# Fitting a nanobody to a DUF4325 protein

A tyrosine on a helix of our target, a DUF4325 domain-containing protein from Capnocytophaga, sits where the starting nanobody's CDR1 and CDR3 binding loops meet.

Target sequence: METKKQHLIVKNIIDSDLAVSSDDGKKVYQAIVEALRRENIVELDFQGITIVITAFLNMAIGKLYQDFKGDFLNLHLKLVNVDDKDKALFKMVATYAKEYFANQEAFEQAVEEIL

Starting nanobody: EVQLVESGGGLVQPGGSLRLSCAASGRTFSIVAMAWFRQAPGQEREFVAGIYWFSERTLYADSVRGRFTNSRDNSKNTLYLQMNSLRAEDTAVYYCAAVTPSNPETFNPDNLTKYWGQGTLVTVSS

Computed backbone of the complex, before any changes:
């Protein structure tokens, strides 16, 4: 069985060079999920994106950890052309989402205790 | 550090509606939940509505269930509270809160803290 590589260009999916809204993040998330459920390797390309913020990344990338295990994502989702200034943010979003969804009940109980 | 700015408060008649907004800025990447609280004169601050940031699961106090709706926005890091069928007892200063790790290097459930906004006044009166 042949694993296909699918190249997704964020700028084309969101029709903008500004990755700043959760709605645009959802469009990217849905495209990634469709490809990953076919067991393809996804190459997510940030060429031409000038601004990236947490609202976008939490929805586009962070939410994937709700649906897929971190080890699976490490093997099947590759990020390319991420500007060096944004790499720390991408790592942090992925790390927090992975930890959150791996321990969701404990996090939600802790939240309810301080709310 | 997270900064929260509420807006949308005002004067409204009983049965009316208002929509509150809470814009978060600063170190927002580690927010795990956001919530609305309110404080009426002479009362303690009480929980109104909350949302878990990643899962979007929502929580409501019994007193507002069915009348108020939390939602996340089409803009960055903003929480809305849609308040319908307003009553005089809903009069209060409404505060936004965000729950985040106190230290971003130690993201775990034992390291959470709460940040507050300045509040926005909602008055429900004839």
């Amino acid at each position: 069985m042949e694993t296909k590589k699918q190249h997704l260009i964020v700028k084309n999916i969101i029709d903008s060079d500004l990755a700043v809204s959760s709605d645009d993040g959802k469009k990217v998330y849905q495209a990634i999920v469709e490809a990953l459920r076919r067991e393809n390797i996804v190459e997510l390309d940030f060429q031409g994106i000038t601004i990236v913020i947490t609202a976008f990344l939490n929805m586009a990338i962070g939410k994937l950890y709700q649906d897929f295990k971190g080890d699976f994502l490490n093997l099947h989702l590759k990020l390319v052309n991420v500007d060096d200034k944004d790499k720390a943010l991408f790592k942090m979003v992925a790390t927090y989402a992975k930890e959150y969804f791996a321990n969701q009940e404990a996090f939600e109980q802790a939240v309810e205790e301080i709310l | 550090e997270v900064q929260l700015v509420e807006s949308g408060g005002g004067l409204v008649q009983p049965g009316g509606s208002l929509r509150l907004s809470c814009a978060a800025s600063g170190r927002t990447f580690s927010i795990v939940a956001m919530a609305w609280f309110r404080q009426a004169p002479g009362q303690e601050r009480e929980f109104v509505a909350g949302i878990y940031w990643f899962s979007e699961r929502t929580l409501y106090a019994d007193s507002v269930r069915g009348r108020f709706t939390n939602s996340r926005d089409n803009s960055k890091n903003t929480l809305y509270l849609q308040m319908n069928s307003l009553r005089a007892e809903d009069t209060a200063v409404y505060y936004c809160a965000a729950v985040t790790p106190s230290n971003p290097e130690t993201f775990n459930p034992d390291n959470l803290t709460k940040y507050w906004g300045q509040g926005t006044l909602v008055t429900v009166s004839s």

That tyrosine is the target's Tyr96. Numbering runs sequentially along each chain, without an antibody scheme. Every structure here is predicted, and every binding outcome is inferred from those structures, never measured. Each variant is built on the best design so far, the incumbent, and compared with it.

## 1. What do Y52Q and P104S do?

Together they are predicted to boost binding. In CDR2, Gln52 preserves the tyrosine's packing against the target's Glu108 and Val111 and its hydrogen bond to the Glu108 backbone. It drops a hydrogen bond to target Glu112, which binder Leu59 now touches. In CDR3, Ser104 gives up the proline's backbone hydrogen bond to Tyr96. These contacts do not readily explain the gain, but both edits carry forward.

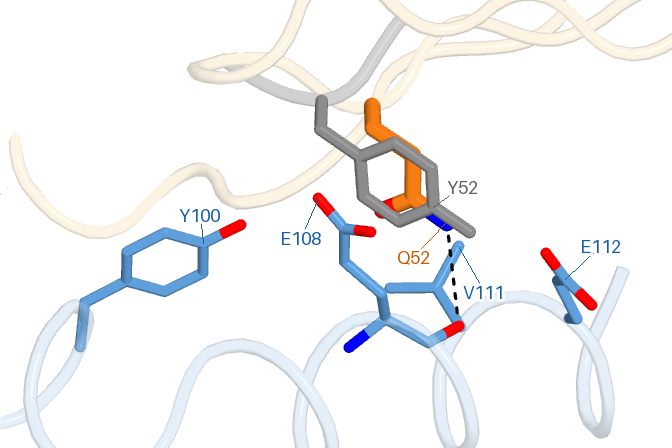
Y52Q, with the old side chain gray, the new one orange, and target Tyr100, Glu108, Val111 and Glu112 blue. Only one of the repeated predictions is pictured each time, with dashes for its possible hydrogen bonds; only those that persist from model to model count as bonds in the text.

## 2. How does CDR3 take N108M and P109L?

This variant is expected to be a weaker binder, so the incumbent stays. Leu109 meets the target's Ala106 and Phe107 just as the proline does, while Met108 loses the asparagine's glancing touch on that phenylalanine. Proline's rigid ring may help hold the loop in shape.

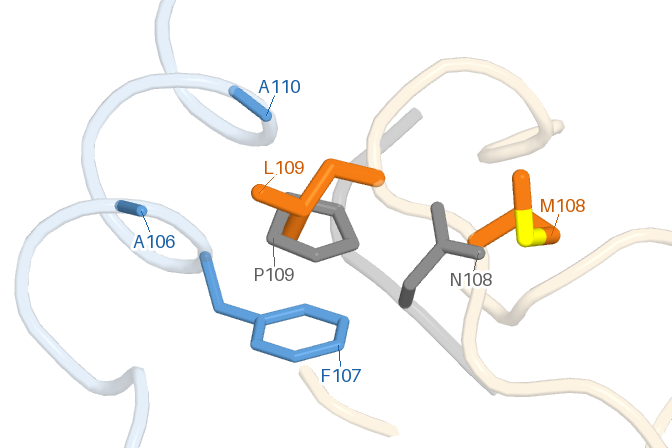
P109L and N108M beside target Ala106, Phe107 and Ala110.

## 3. What about S30Y with P109I?

The pair is predicted to diminish binding. In CDR1, Tyr30 keeps serine's contact with target Tyr96, adds a backbone hydrogen bond to it and reaches Met92. Ile109 adds target Ala110 to the proline's contacts. Extra contacts evidently guarantee nothing, and losing the proline may again be a cost.

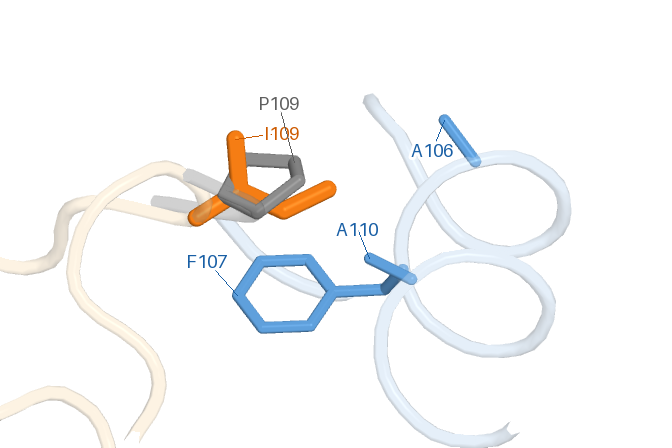
P109I with target Ala106, Phe107 and Ala110.

## 4. Do S30K and T113V change anything?

They are predicted to be neutral and are not kept. Lys30 lies against target Tyr96 as serine does, and Val113 in CDR3 loses only a faint contact with target Ile114.

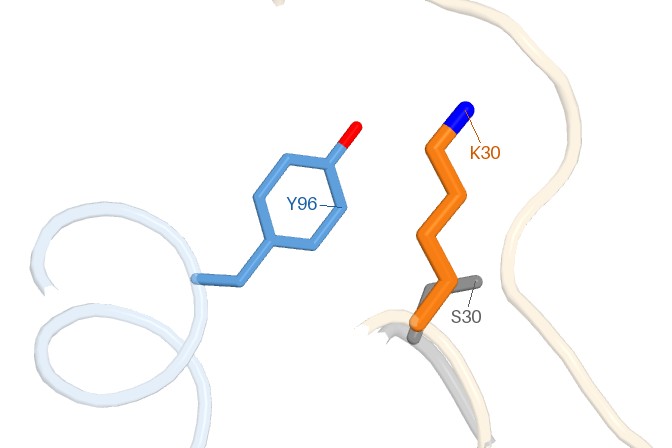
S30K next to target Tyr96.

## 5. What happens in CDR2 with W53L and F54Y?

Binding is predicted to get a large boost, and this becomes the incumbent. Tyr54 retains phenylalanine's contacts with target Tyr100 and Phe101 and extends to Asn58, Gly62 and Lys63. Its hydroxyl plausibly suits this polar rim of an aromatic patch. Leu53 grazes target Met59, whereas the tryptophan has no stable partner.

Nearby, binder Glu56 gains a salt bridge to target Lys26 and contact with Met59, and framework Asn74 forms a backbone hydrogen bond with target Ser21. Some contacts go, including binder Ser55's bond to Glu108. Neither edit can take sole credit.

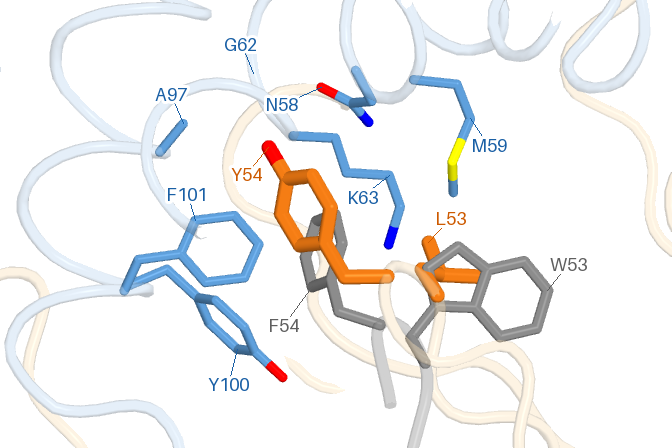
F54Y and W53L among target Asn58, Met59, Gly62, Lys63, Tyr100 and Phe101.

## 6. How do E56K and R57L fare?

They are predicted to be strongly deleterious. Both CDR2 positions lose their salt bridges, Glu56 to target Lys26 and Arg57 to target Glu112, and neither replacement finds a steady partner. Binder Tyr54 also slips off Asn58 and Gly62. Lost charge pairing is a likely cause, since one edit reverses a charge and the other removes one.

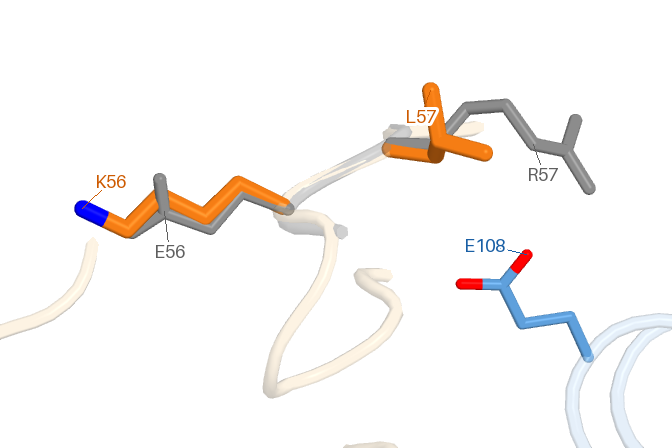
E56K and R57L near target Glu108, with the old binder overlaid on the new pose.

## 7. What comes of F29S and Y54V?

The result is expected to be a much weaker binder. In the incumbent, CDR1's Phe29 rests on target Met92 and Tyr96, while Tyr54 spans the aromatic patch and its rim. Small side chains probably cannot fill those spaces, but the modelled pose is too uncertain to assign new contacts.

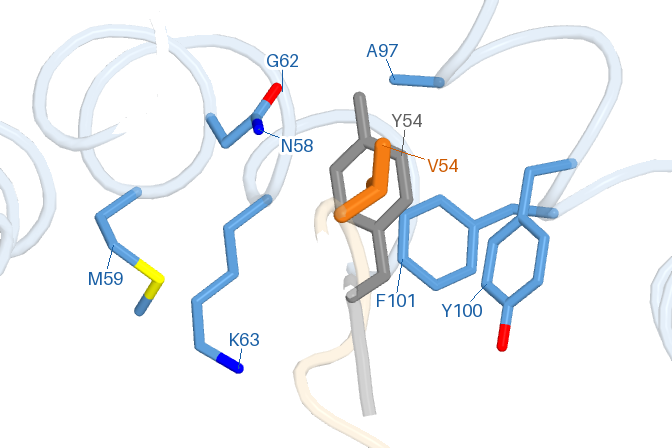
Y54V with target Asn58, Gly62, Lys63, Tyr100 and Phe101.

## 8. And S30V with Y54F?

These edits are predicted to diminish binding sharply. Phe54 still meets target Asn58, Tyr100 and Phe101 but leaves Gly62 and Lys63. Val30 adds target Met92, while its CDR1 neighbours Arg27 and Thr28 lose their hydrogen bonds to target Tyr96 and Thr54. Either the missing hydroxyl or the rearranged loop could be responsible.

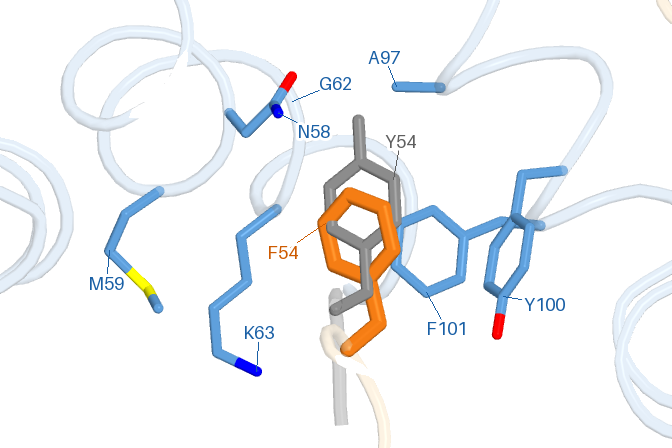
Y54F beside target Asn58, Gly62, Lys63, Tyr100 and Phe101.

## 9. What follows from F107T and T113N?

A far weaker binder is expected. The binder's Phe107, in CDR3, nestles among the target's Tyr96, Glu99, Tyr100 and Phe107, and threonine holds none of them. Asn113 loses a light touch on target Ile114. Because that touch also disappears in the neutral fourth variant, the missing ring is the likelier cause.

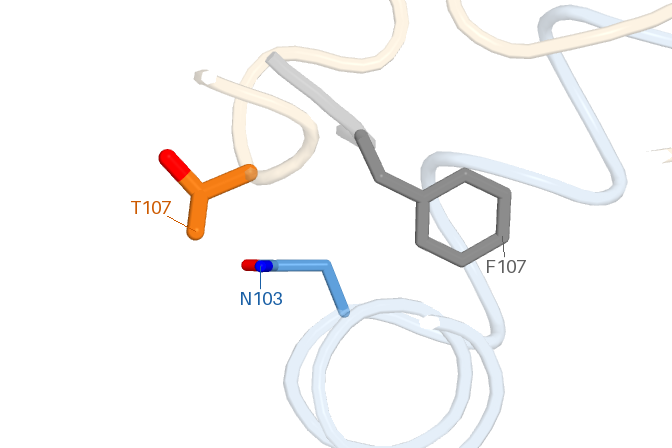
F107T near target Asn103, with the old binder overlaid on the new pose.

## 10. How does Y54F combine with F107L?

The combination is predicted to be highly deleterious. Binder Leu107 keeps the ring's partners and adds a backbone hydrogen bond to target Glu99. Phe54 trades target Lys63 for Ala97, and binder Glu56 leaves Met59. Such modest shifts hardly account for so large a drop.

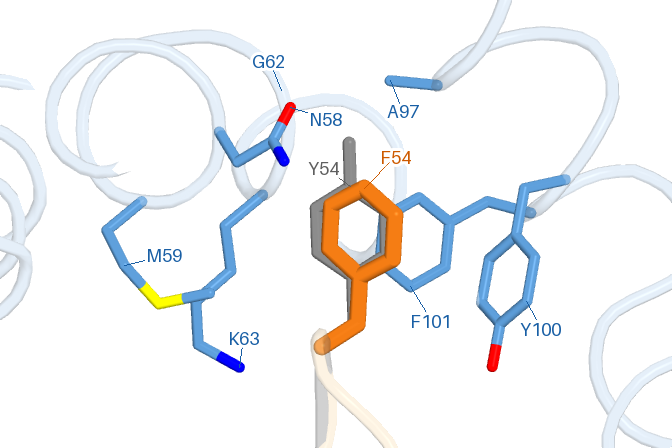
Y54F amid target Asn58, Gly62, Lys63, Ala97, Tyr100 and Phe101.

## 11. What is the effect of F29M and E56Q?

Binding is predicted to diminish greatly. Met29 still touches target Met92 and Tyr96, though with a flexible chain in place of a flat ring. Uncharged Gln56 loses the salt bridge to target Lys26 and only brushes Met59, and binder Tyr54 loses Asn58 and Gly62. Glutamate's charge may help seat CDR2.

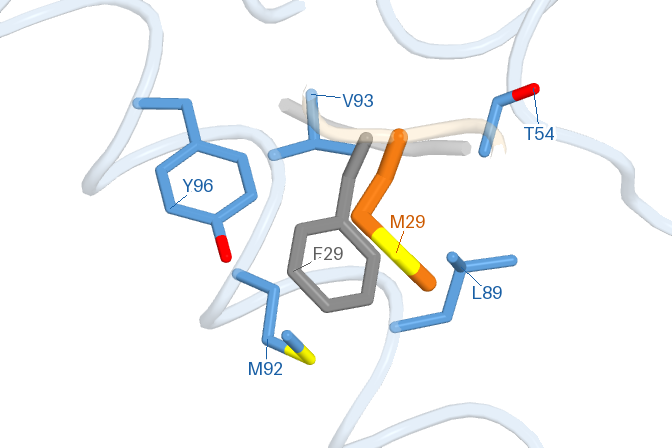
F29M with target Thr54, Leu89, Met92, Val93 and Tyr96.

## 12. Where do Y54F and V99T lead?

This variant is expected to be a much weaker binder. It removes Tyr54's hydroxyl and puts a polar group on CDR3's Val99, which otherwise sits against the target's hydrophobic Ile114. No reliable pose emerges, so contacts cannot apportion the loss.

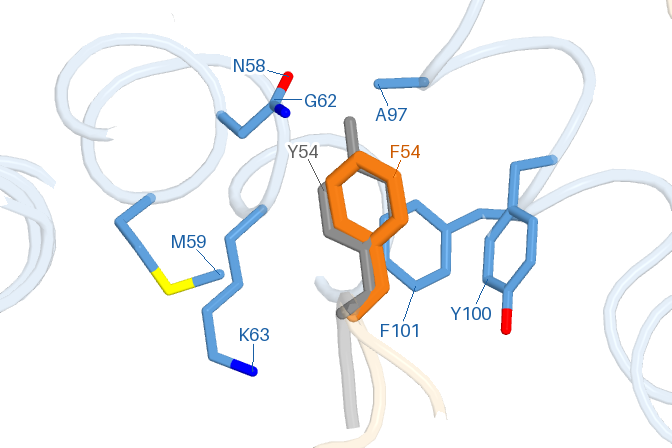
Y54F shown with target Asn58, Gly62, Lys63, Tyr100 and Phe101.

## 13. What do S30I and Q52Y bring?

They are predicted to be deleterious. Tyr52 regains its hydrogen bond to target Glu112 but lacks glutamine's bond to the Glu108 backbone. Ile30 reaches beyond target Tyr96 to Met92 and Val93, while binder Arg27 and Thr28 lose the same hydrogen bonds as with Val30. A branched side chain here may displace CDR1.

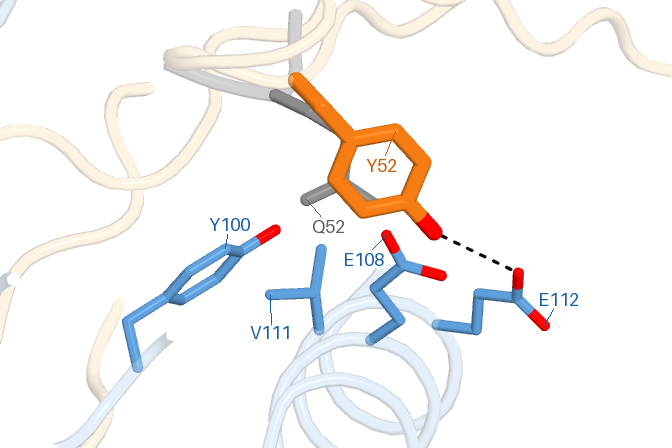
Q52Y beside target Tyr100, Glu108, Val111 and Glu112.

## 14. How about F29D and E56I?

The pair is predicted to diminish binding substantially. Asp29 keeps target Met92 but loses Tyr96, and Ile56 holds neither Lys26 nor Met59 on the target. The chemistry looks mismatched at both sites, with a charge facing a hydrophobic surface and a hydrocarbon replacing a lysine's partner.

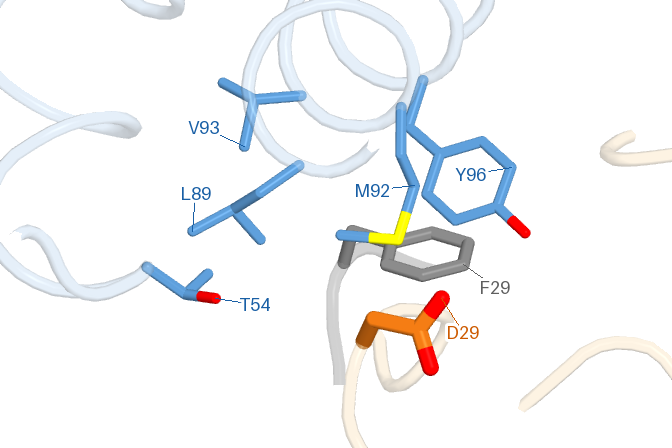
F29D near target Thr54, Leu89, Met92, Val93 and Tyr96.

## 15. What if G50D accompanies Y54F?

The predicted effect is strongly deleterious. Unlike glycine, CDR2's Asp50 touches target Leu115, probably an awkward neighbour for a charge. Phe54 gives up target Gly62 and Lys63 for Ala97, and binder Gln52 loses its bond to the Glu108 backbone. Each return to Phe54 fares badly, though always alongside another edit.

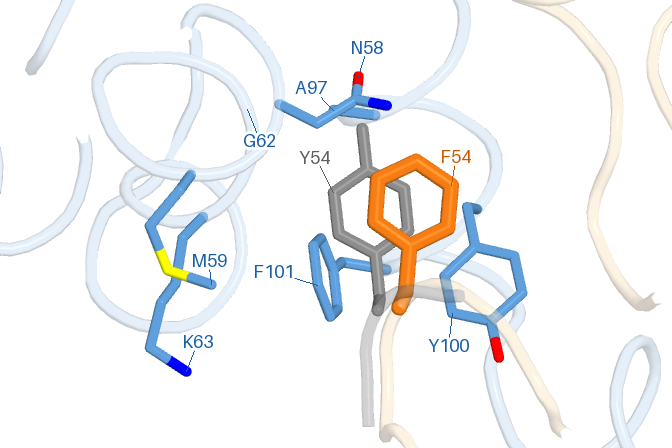
Y54F next to target Asn58, Gly62, Lys63, Ala97, Tyr100 and Phe101.

## 16. What results from F29W and P101T?

This variant is expected to be a stronger binder, and it becomes the incumbent. Trp29 keeps phenylalanine's contacts with target Met92 and Tyr96 and extends to Leu89 and Val93, while binder Thr28 settles against target Thr54. CDR3 position 101 has no lasting target contact before or after. The larger ring plausibly covers the hydrophobic patch better, although P101T could contribute through loop shape.

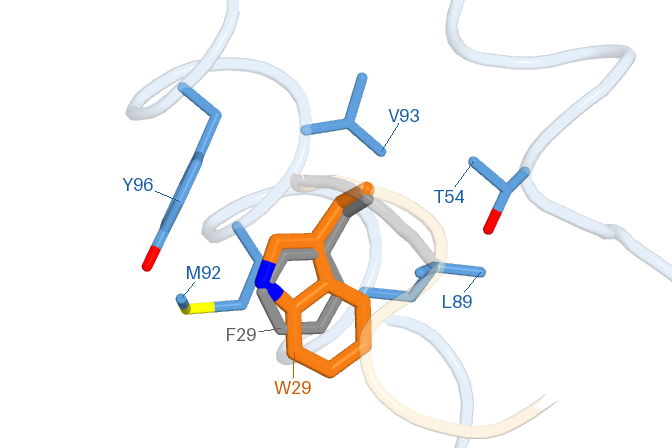
F29W among target Thr54, Leu89, Met92, Val93 and Tyr96.

## 17. How do E56L and F107L play out?

They are predicted to diminish binding severely. Leu56 forfeits both the salt bridge to target Lys26 and the contact with Met59. Binder Leu107 stays among the target's aromatic rings but loses Glu99. As with isoleucine, a hydrophobic side chain seems no substitute for Glu56.

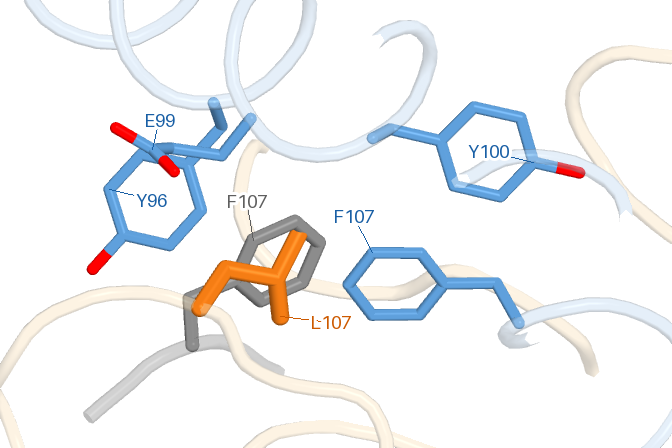
F107L with target Tyr96, Glu99, Tyr100 and Phe107.

## 18. What does V32F do alongside F107L?

A weaker binder is expected, and the incumbent stands. In CDR1, Phe32 adds target Tyr96 to valine's contact with Tyr100, while binder Leu107 loses Tyr100. Binder Ala33 and Ala35 part from target Val111 and Leu115, and Arg57's salt bridge to Glu112 breaks, suggesting that the target's last helix sits less snugly.

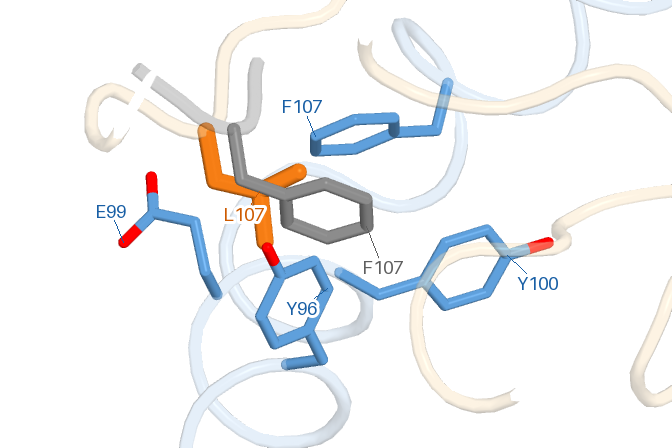
F107L beside target Tyr96, Glu99, Tyr100 and Phe107.

## What does this target want?

The best design is variant 16, which carries F29W, Y52Q, W53L, F54Y, P101T and P104S and is expected to be a much stronger binder than the start.

Final nanobody: EVQLVESGGGLVQPGGSLRLSCAASGRTWSIVAMAWFRQAPGQEREFVAGIQLYSERTLYADSVRGRFTNSRDNSKNTLYLQMNSLRAEDTAVYYCAAVTTSNSETFNPDNLTKYWGQGTLVTVSS

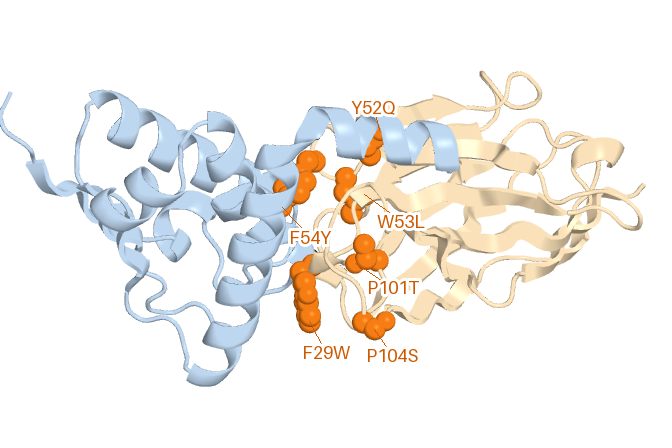
The final complex, with the target pale blue, the binder pale orange and side chains that differ from the start as orange spheres.

The predictions favor an aromatic anchor in each binding loop. Trp29 covers the target's Leu89, Met92, Val93 and Tyr96. Tyr54 links target Tyr100 and Phe101 to the rim at Asn58 and Gly62. Binder Phe107 joins the target's Tyr96, Tyr100 and Phe107.

Around these anchors, they favor complementary charges, with Glu56 facing target Lys26 and Arg57 facing target Glu112. Binder Gln52 bonds to the Glu108 backbone, and the nonpolar Ala35, Phe37, Phe47 and Val99 cradle the target's terminal Ile114 and Leu115.

Because edits come in pairs, lessons about single positions remain inferences. Still, the predictions argue against shrinking the anchors, removing Tyr54's hydroxyl, neutralizing or reversing Glu56, replacing Pro109, or putting a branched or aromatic residue at binder position 30.